A lone phenylalanine sits among the strands and loops that form this site on a LysM peptidoglycan-binding domain-containing protein from Alphaproteobacteria.

Target sequence: MSRVALDMISYSEGGDVALAGRAPGGGFVRIYIDNEAVDTRPVAEDGSWRSDLPEVDTGVYTLRVDKVDESGAVQSRVETPFKREAPEAIAGQPEEVRLVTVQPGNTLWAIARERYGAGVQYVQVYEANRDQIRDPDLIYPGQVFDLPE

Starting antibody Fv: VH: DVQLQESGPSLVKPSQTLSLTCSVTGDSSTSNSMSWIRKFPGNRLEYMGYVTRSGIRSYNPSLKSRISITRDTSKNQYYLDLNSVTTEDTATYYCANNELEYWGQGTLVTVSA VL: DIVLTQSPATLSVTPGNSVSLSCRASQSIEKDFHWYQQKSHESPRLLIKYNPIRVSGIPSRFSGSGSGTDFTLSINSVETEDFGMYFCQQDKSRKYTFGGGTKLEIK

Computed backbone of the complex, before any changes:
């Protein structure tokens, strides 16, 4: 593995967000929300890393993870839009408003096939979540997408 | 160098809100976040939480129902509010940078009727 | 909660001798382990971050070792300014915790 990867974004009901991923062993990852550093975590020998993000207000943010060596020099970077919504607000919505949490190995195509019956409808999922998806082929476990009707 | 100093009342009555200020002087452009930590009688330390300059917050789960950590970037100040205090909240309170490398001098707060 | 148990509670030493302070964790910890010193009437001072990395400006007589559940702070040739309290701290879990402390005092 030659660069940092963000494998999972998950939510708790308390609003806590957990990240997990991989990176070349040694050194650290630094986690940023809107270009502001919020955590630094060591990378384990097996290349894994994990961070419990702070609680953030509802909104759309840029989530960035830098892999740094022990001197602090940035070796690689991953960046993704991150949308935080209140779970209780969603629980009160009619069924036509849907959220899906990206699972390991999932794709926009597979999500659209499950929801709409046709994978080609991934475009409307992409369009509804454009603030979080910079590349339709690059989605991450734990992301939460709106599924428009 | 950055310097941190806690201020606020030294005596608070039970059921009231404990309110403290952390003032930052020196190189304020590098102070992105501020943590609060307290030390109880008997030398037990407890991490309370932090806030960033933009308002992102992280709280110790055991305190989440009673704590608020905020800031005023125009004054370069950070604030701790702890609601509904009891005598169990008597402690020396510190602010510190996010890496817990630079600490204020601490301020003793006694909760007593 | 990850519980950190420091031993001994008090350690008496003659200046010039070397000592080791122990911290045992209730769960395995990787690099998320730190050591602090607090002298009388002073604030805590970070000595070792992400064990065993010594913080800049900390004398080389301080060193961290250990892994998993057993961690040690070693002080070679204790100096009179080293007396005070020493705390371990973990941030592997979201609820950061500290050990109960070891008081290093003159014998």
């Amino acid at each position: 593995m030659s660069r940092v990867a963000l494998d999972m974004i998950s939510y708790s009901e308390g609003g806590d967000v957990a990240l997990a991923g991989r990176a070349p062993g040694g050194g650290f990852v630094r986690i940023y929300i809107d270009n502001e550093a919020v955590d630094t975590r060591p990378v384990a020998e097996d290349g894994s890393w994990r961070s419990d993000l702070p609680e953030v207000d509802t909104g759309v943010y840029t989530l960035r993870v830098d892999k740094v060596d022990e001197s602090g020099a940035v070796q690689s970077r991953v960046e993704t839009p991150f949308k935080r919504e209140a779970p209780e607000a969603i629980a009160g919505q009619p069924e036509e408003v849907r959220l899906v949490t990206v699972q390991p190995g999932n794709t926009l195509w597979a999500i659209a096939r499950e929801r709409y019956g046709a994978g080609v409808q991934y475009v409307q999922v992409y369009e509804a979540n454009r603030d979080q998806i910079r590349d339709p082929d690059l989605i991450y476990p734990g992301q939460v997408f709106d599924l428009p009707e | 160098d950055v310097q941190l100093q806690e201020s606020g009342p030294s005596l608070v009555k039970p059921s009231q809100t404990l309110s403290l200020t952390c003032s930052v002087t020196g190189d304020s452009s590098t102070s992105n976040s501020m943590s609060w930590i307290r030390k109880f009688p008997g030398n037990r330390l407890e991490y309370m939480g932090y806030v960033t300059r933009s308002g992102i917050r992280s709280y110790n789960p055991s305190l989440k129902s009673r704590i608020s950590i905020t800031r005023d970037t125009s004054k370069n100040q950070y604030y701790l509010d702890l609601n509904s205090v009891t005598t169990e909240d008597t402690a020396t309170y510190y602010c510190a940078n996010n890496e817990l490398e630079y600490w204020g001098q601490g301020t003793l707060v006694t909760v007593s009727a | 909660d990850i519980v950190l148990t420091q031993s001994p509670a008090t350690l008496s030493v003659t200046p010039g001798n070397s000592v080791s302070l122990s911290c045992r964790a209730s769960q395995s910890i990787e690099k998320d382990f730190h050591w602090y010193q607090q002298k009388s009437h002073e604030s805590p001072r970070l000595l070792i971050k992400y064990n065993p990395i010594r913080v800049s400006g900390i004398p080389s007589r301080f060193s961290g070792s250990g892994s998993g559940t057993d961690f040690t702070l070693s002080i070679n040739s204790v100096e009179t300014e080293d007396f005070g309290m020493y705390f371990c701290q973990q941030d592997k879990s979201r609820k950061y915790t500290f050990g109960g402390g070891t008081k290093l005092e003159i014998k």

H: and L: mark the heavy and light chains, each numbered sequentially, and target residues carry no prefix. All structures and shifts in binding are computed, and none has been checked by experiment. The starting design, our first running best, has no reliable pose.

## Mutant 1: CDR-H2

H:T52A is predicted to weaken binding. Alanine trims away threonine's hydroxyl and a methyl, but neither version docks convincingly, so no contact explains the loss.

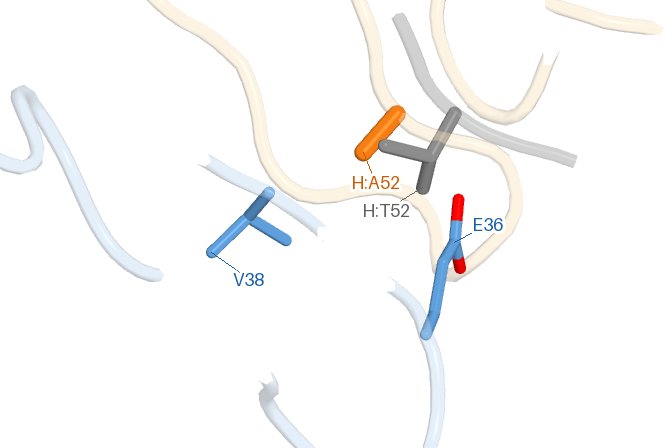
H:T52A near E36 and V38, with the old side chain gray, the new one orange and target residues blue. In every panel, a dashed line is a polar contact in that particular model; the discussion ignores those that don't recur across predictions.

## Mutant 2: CDR-H2, L2 and L3

With H:T52H/L:Y50H/L:R94N, predicted binding is weaker. The pose remains uncertain, and the changes cannot be judged separately.

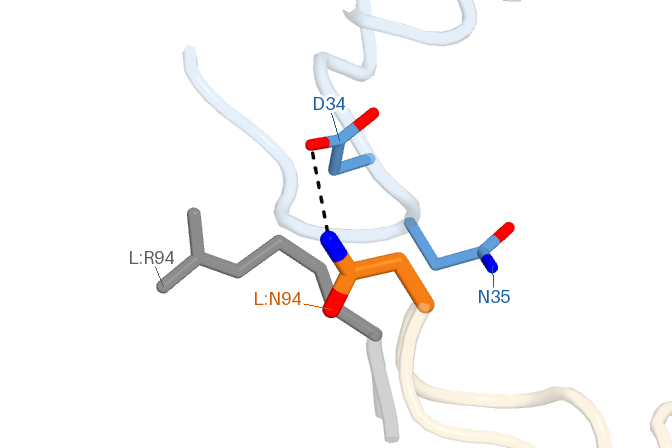
L:R94N near D34 and N35, with the old binder laid onto the new pose.

## Mutant 3: CDR-L1

L:D32N makes the modelled interaction stronger and becomes the running best. A credible pose appears, with the asparagine just grazing R41 and P42. So light a touch explains little, though shedding a negative charge may help against this largely acidic site.

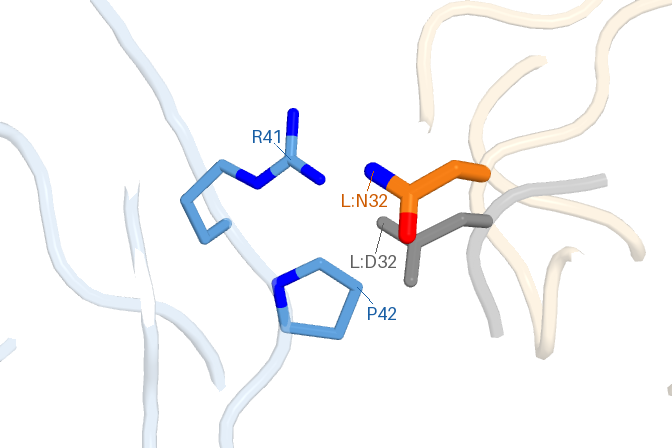
L:D32N beside R41 and P42.

## Mutant 4: CDR-H2

H:R57D is predicted to weaken binding sharply. The arginine makes a salt bridge with the target's D57. Aspartate would bring like charges together instead, which plausibly explains why the pose is no longer trustworthy.

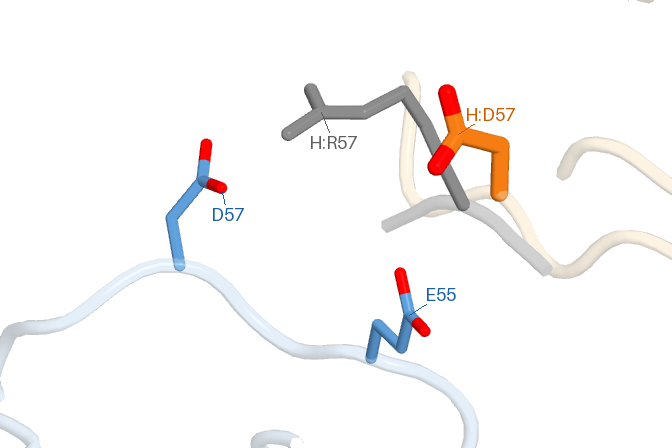
H:R57D near the target's E55 and D57.

## Mutant 5: CDR-H1, H2 and L3

For H:S33G/H:G55V/L:D91S, predicted binding is stronger, and all three changes carry forward. Where glycine made no lasting contact, H:V55 packs against I33, E36 and Y61. Position H:33 stays clear of the target, and L:91 keeps its backbone hydrogen bond to R41.

Nearby, H:T52 settles against V38, H:R53 against E36, and H:I56 shifts from I33 to L53, while L:Y50 stops packing on T40. The valine's hydrophobic contact is an attractive explanation, but it is not tested alone.

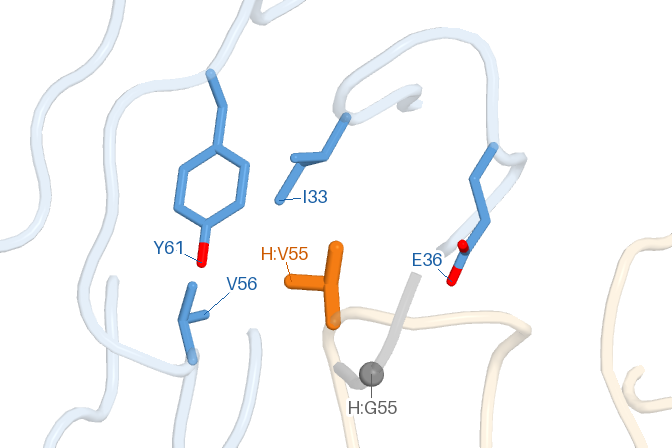
H:G55V among I33, E36, V56 and Y61.

## Mutant 6: CDR-H2 and L2

The modelled interaction gets weaker with H:Y50N/H:S58G/L:Y50M. The heavy-chain changes loosen contact with P54. Methionine at L:50 still reaches F28, but gives up tyrosine's packing on P42 and its hydrogen bond to the T40 backbone. H:T52 also lets go of E36 and V38. Gains by H:R53, H:R57 and L:R94 apparently do not compensate.

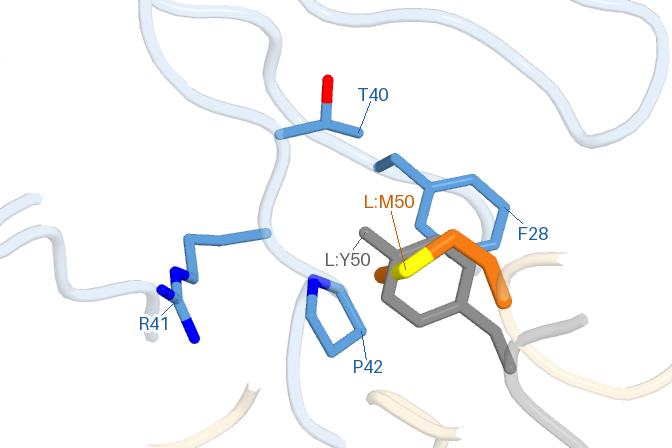
L:Y50M with F28, T40, R41 and P42.

## Mutant 7: CDR-H2 and L2

H:V55F/L:I53H leaves predicted binding far weaker. The valine had nestled against I33, E36 and Y61, and the isoleucine against F28 and E70; now there is no dependable pose. Phenylalanine may be too bulky or histidine too polar, and either could be responsible.

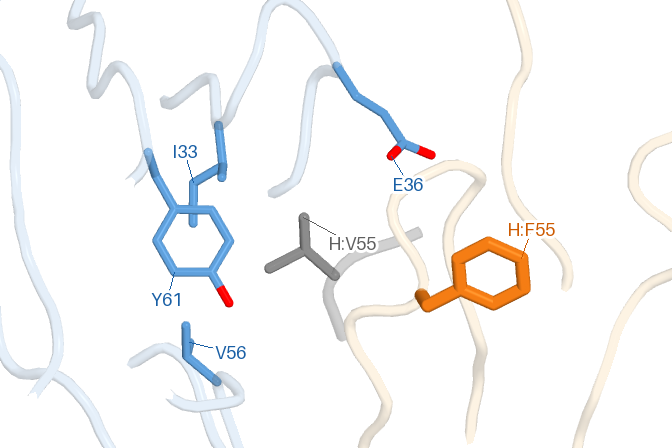
H:V55F with I33, E36, V56 and Y61.

## Mutant 8: CDR-H3

H:E99D is predicted to weaken binding. Both acids only brush T40, so the local contacts say little. The visible cost lies elsewhere, in the lost hydrogen bond from H:T52 to E36.

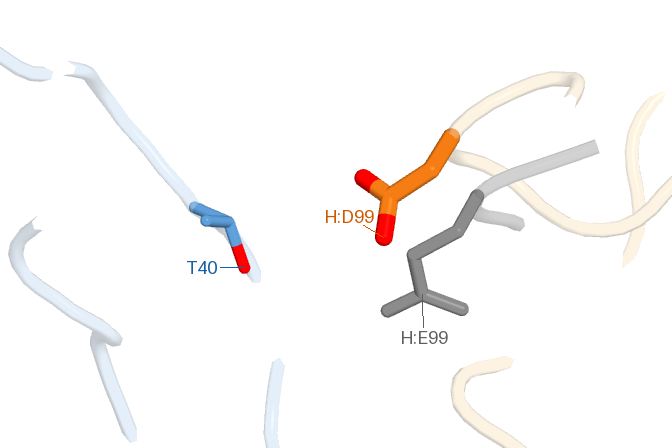
H:E99D beside T40.

## Mutant 9: CDR-L2

With L:Y50G, the modelled interaction gets much weaker. Glycine removes the ring that lies against F28 and P42, along with the hydrogen bond to the T40 backbone, and no convincing pose survives. This single change suggests that the tyrosine is an anchor.

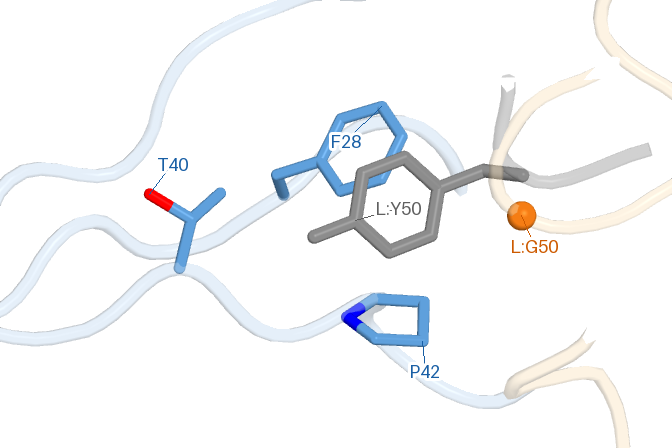
L:Y50G with F28, T40 and P42.

## Mutant 10: CDR-H1, H2 and H3

H:N32E/H:R53A/H:N98M/H:E99D is predicted to strengthen binding and becomes the running best. H:M98 lies along A37, V38 and D39, where asparagine had no steady partner. H:D99 now forms a salt bridge with R30 and a hydrogen bond to T40. H:E32 lightly touches R30, E36 and A37, while H:A53 gives up packing on E36 but keeps the backbone hydrogen bond.

E36 trades its hydrogen bonds with H:T52 and H:S54 for a salt bridge with framework H:R71. The H:S31 backbone pairs with that of A37, and L:R94 meets P54. Since H:E99D was unfavorable alone, its value seems to depend on its neighbors.

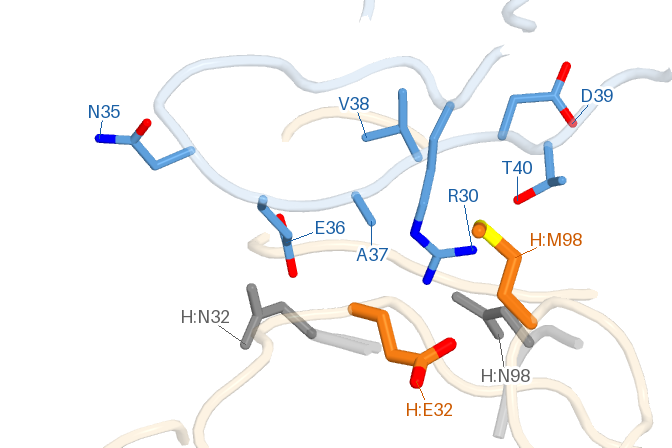
H:N98M and H:N32E with R30 and the stretch from N35 to T40.

## Mutant 11: CDR-H1 and H2

Predicted binding is much weaker for H:S31N/H:G33D/H:Y50L/H:S58R, and the pose becomes unreliable. H:S31 had rested on E36 and bonded to the A37 backbone, while the other three made only glancing contacts. Aspartate at H:33 could crowd the strand and repel E36, though no change is isolated.

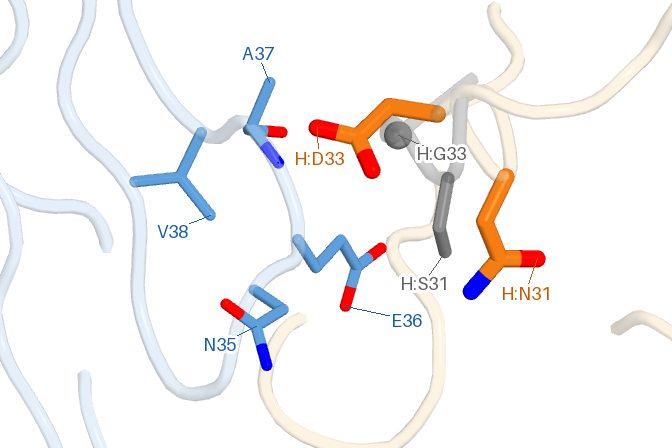
H:G33D and H:S31N near N35, E36, A37 and V38.

## Mutant 12: CDR-H2 and L3

H:T52A/L:K95P strengthens the modelled interaction, and both changes are kept. Alanine packs on V38 as threonine did, and neither residue at L:95 engages the target. Around them, H:G33 gains a backbone hydrogen bond with A37, H:Y50 bonds to the V38 backbone, and H:A53 reaches I33.

The smaller side chain may let the loops sit closer now that threonine no longer bonds to E36. H:T52A was unfavorable in the starting design, so context or the proline presumably matters.

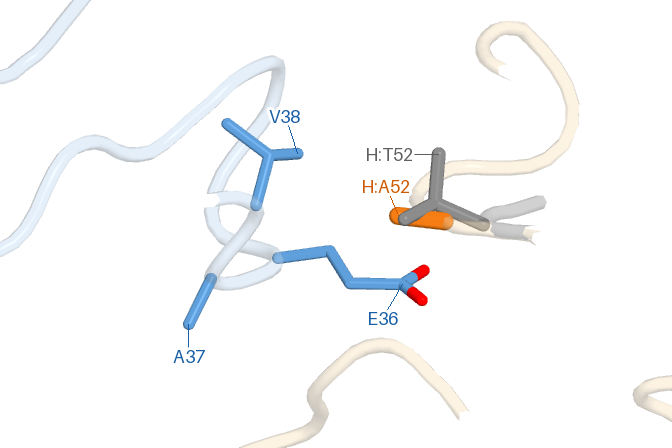
H:T52A with E36, A37 and V38.

## Mutant 13: CDR-H3 and L3

H:M98L/L:R94L leaves predicted binding about the same, so the running best stands. H:L98 retains V38 but loses A37 and D39. L:L94 keeps P54 while giving up arginine's salt bridge with D39 and hydrogen bond to the D52 backbone. The bonds from H:G33 and H:Y50 also disappear. Relieving repulsion between L:R94 and R41 may offset these losses.

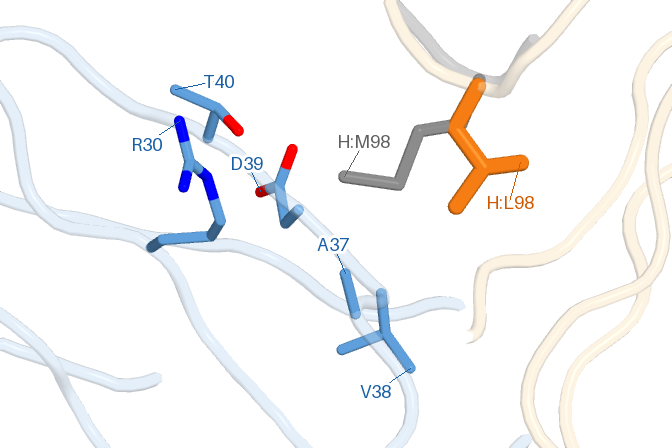
H:M98L with R30, A37, V38, D39 and T40.

## Mutant 14: CDR-L3

With L:K92E, the modelled interaction is essentially unchanged, and the change is not kept. Lysine only skims R41, whereas glutamate forms a salt bridge with R50, and L:K31 gains packing on P42. However, L:R94 loses its bridge to D39 and H:I56 leaves L53, so the exchange appears even.

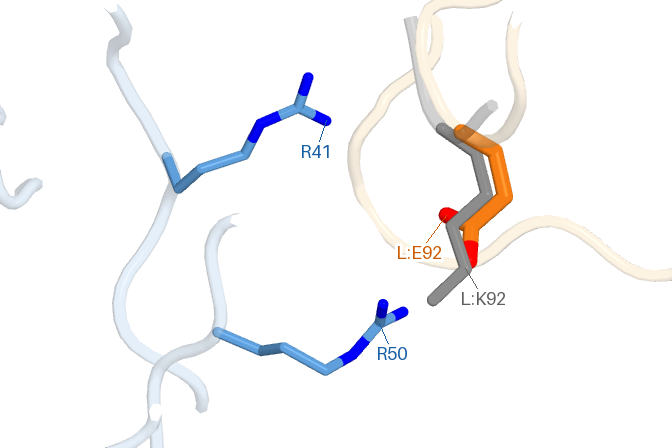
L:K92E with R41 and R50.

## What the target wants

The best design overall is mutant 12, predicted to bind far more strongly than the start, with moderate confidence in its interface.

Final sequence: VH: DVQLQESGPSLVKPSQTLSLTCSVTGDSSTSEGMSWIRKFPGNRLEYMGYVAASVIRSYNPSLKSRISITRDTSKNQYYLDLNSVTTEDTATYYCANMDLEYWGQGTLVTVSA VL: DIVLTQSPATLSVTPGNSVSLSCRASQSIEKNFHWYQQKSHESPRLLIKYNPIRVSGIPSRFSGSGSGTDFTLSINSVETEDFGMYFCQQSKSRPYTFGGGTKLEIK

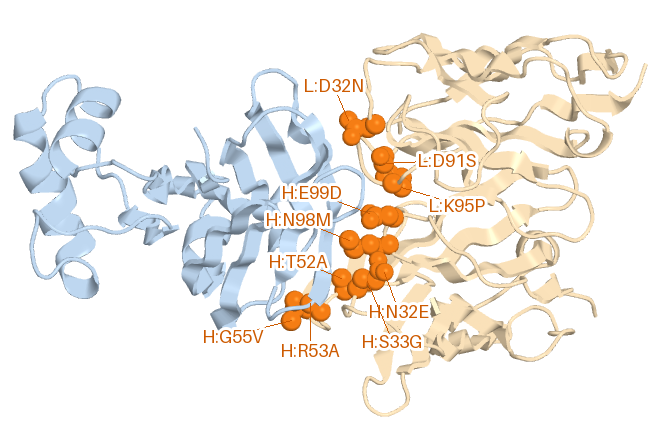
The final complex, target pale blue and binder pale orange, with side chains that differ from the start as orange spheres.

The predictions favor a close fit along the strand from E36 to T40. Small residues at H:31, H:33 and H:53 make backbone hydrogen bonds there, with alanine at H:52, tyrosine at H:50 and a nonpolar side chain at H:98 alongside. Aliphatic residues suit the flanking patches: H:V55 on I33 and Y61, H:I56 on V38 and L53, and L:I53 on F28. Tyrosine at L:50 spans F28, P42 and the T40 backbone, while L:S91 and L:Y96 hydrogen-bond to R41.

Charges are best matched locally, with H:R57 facing D57, H:R71 facing E36, and H:E32 and H:D99 facing R30. The clearest things to avoid are an acid at H:57 and stripping the side chain from L:50. Extra bulk at H:33 or H:55 is also suspect, though tested only in combination, and an added salt bridge promises little when other contacts are lost in exchange.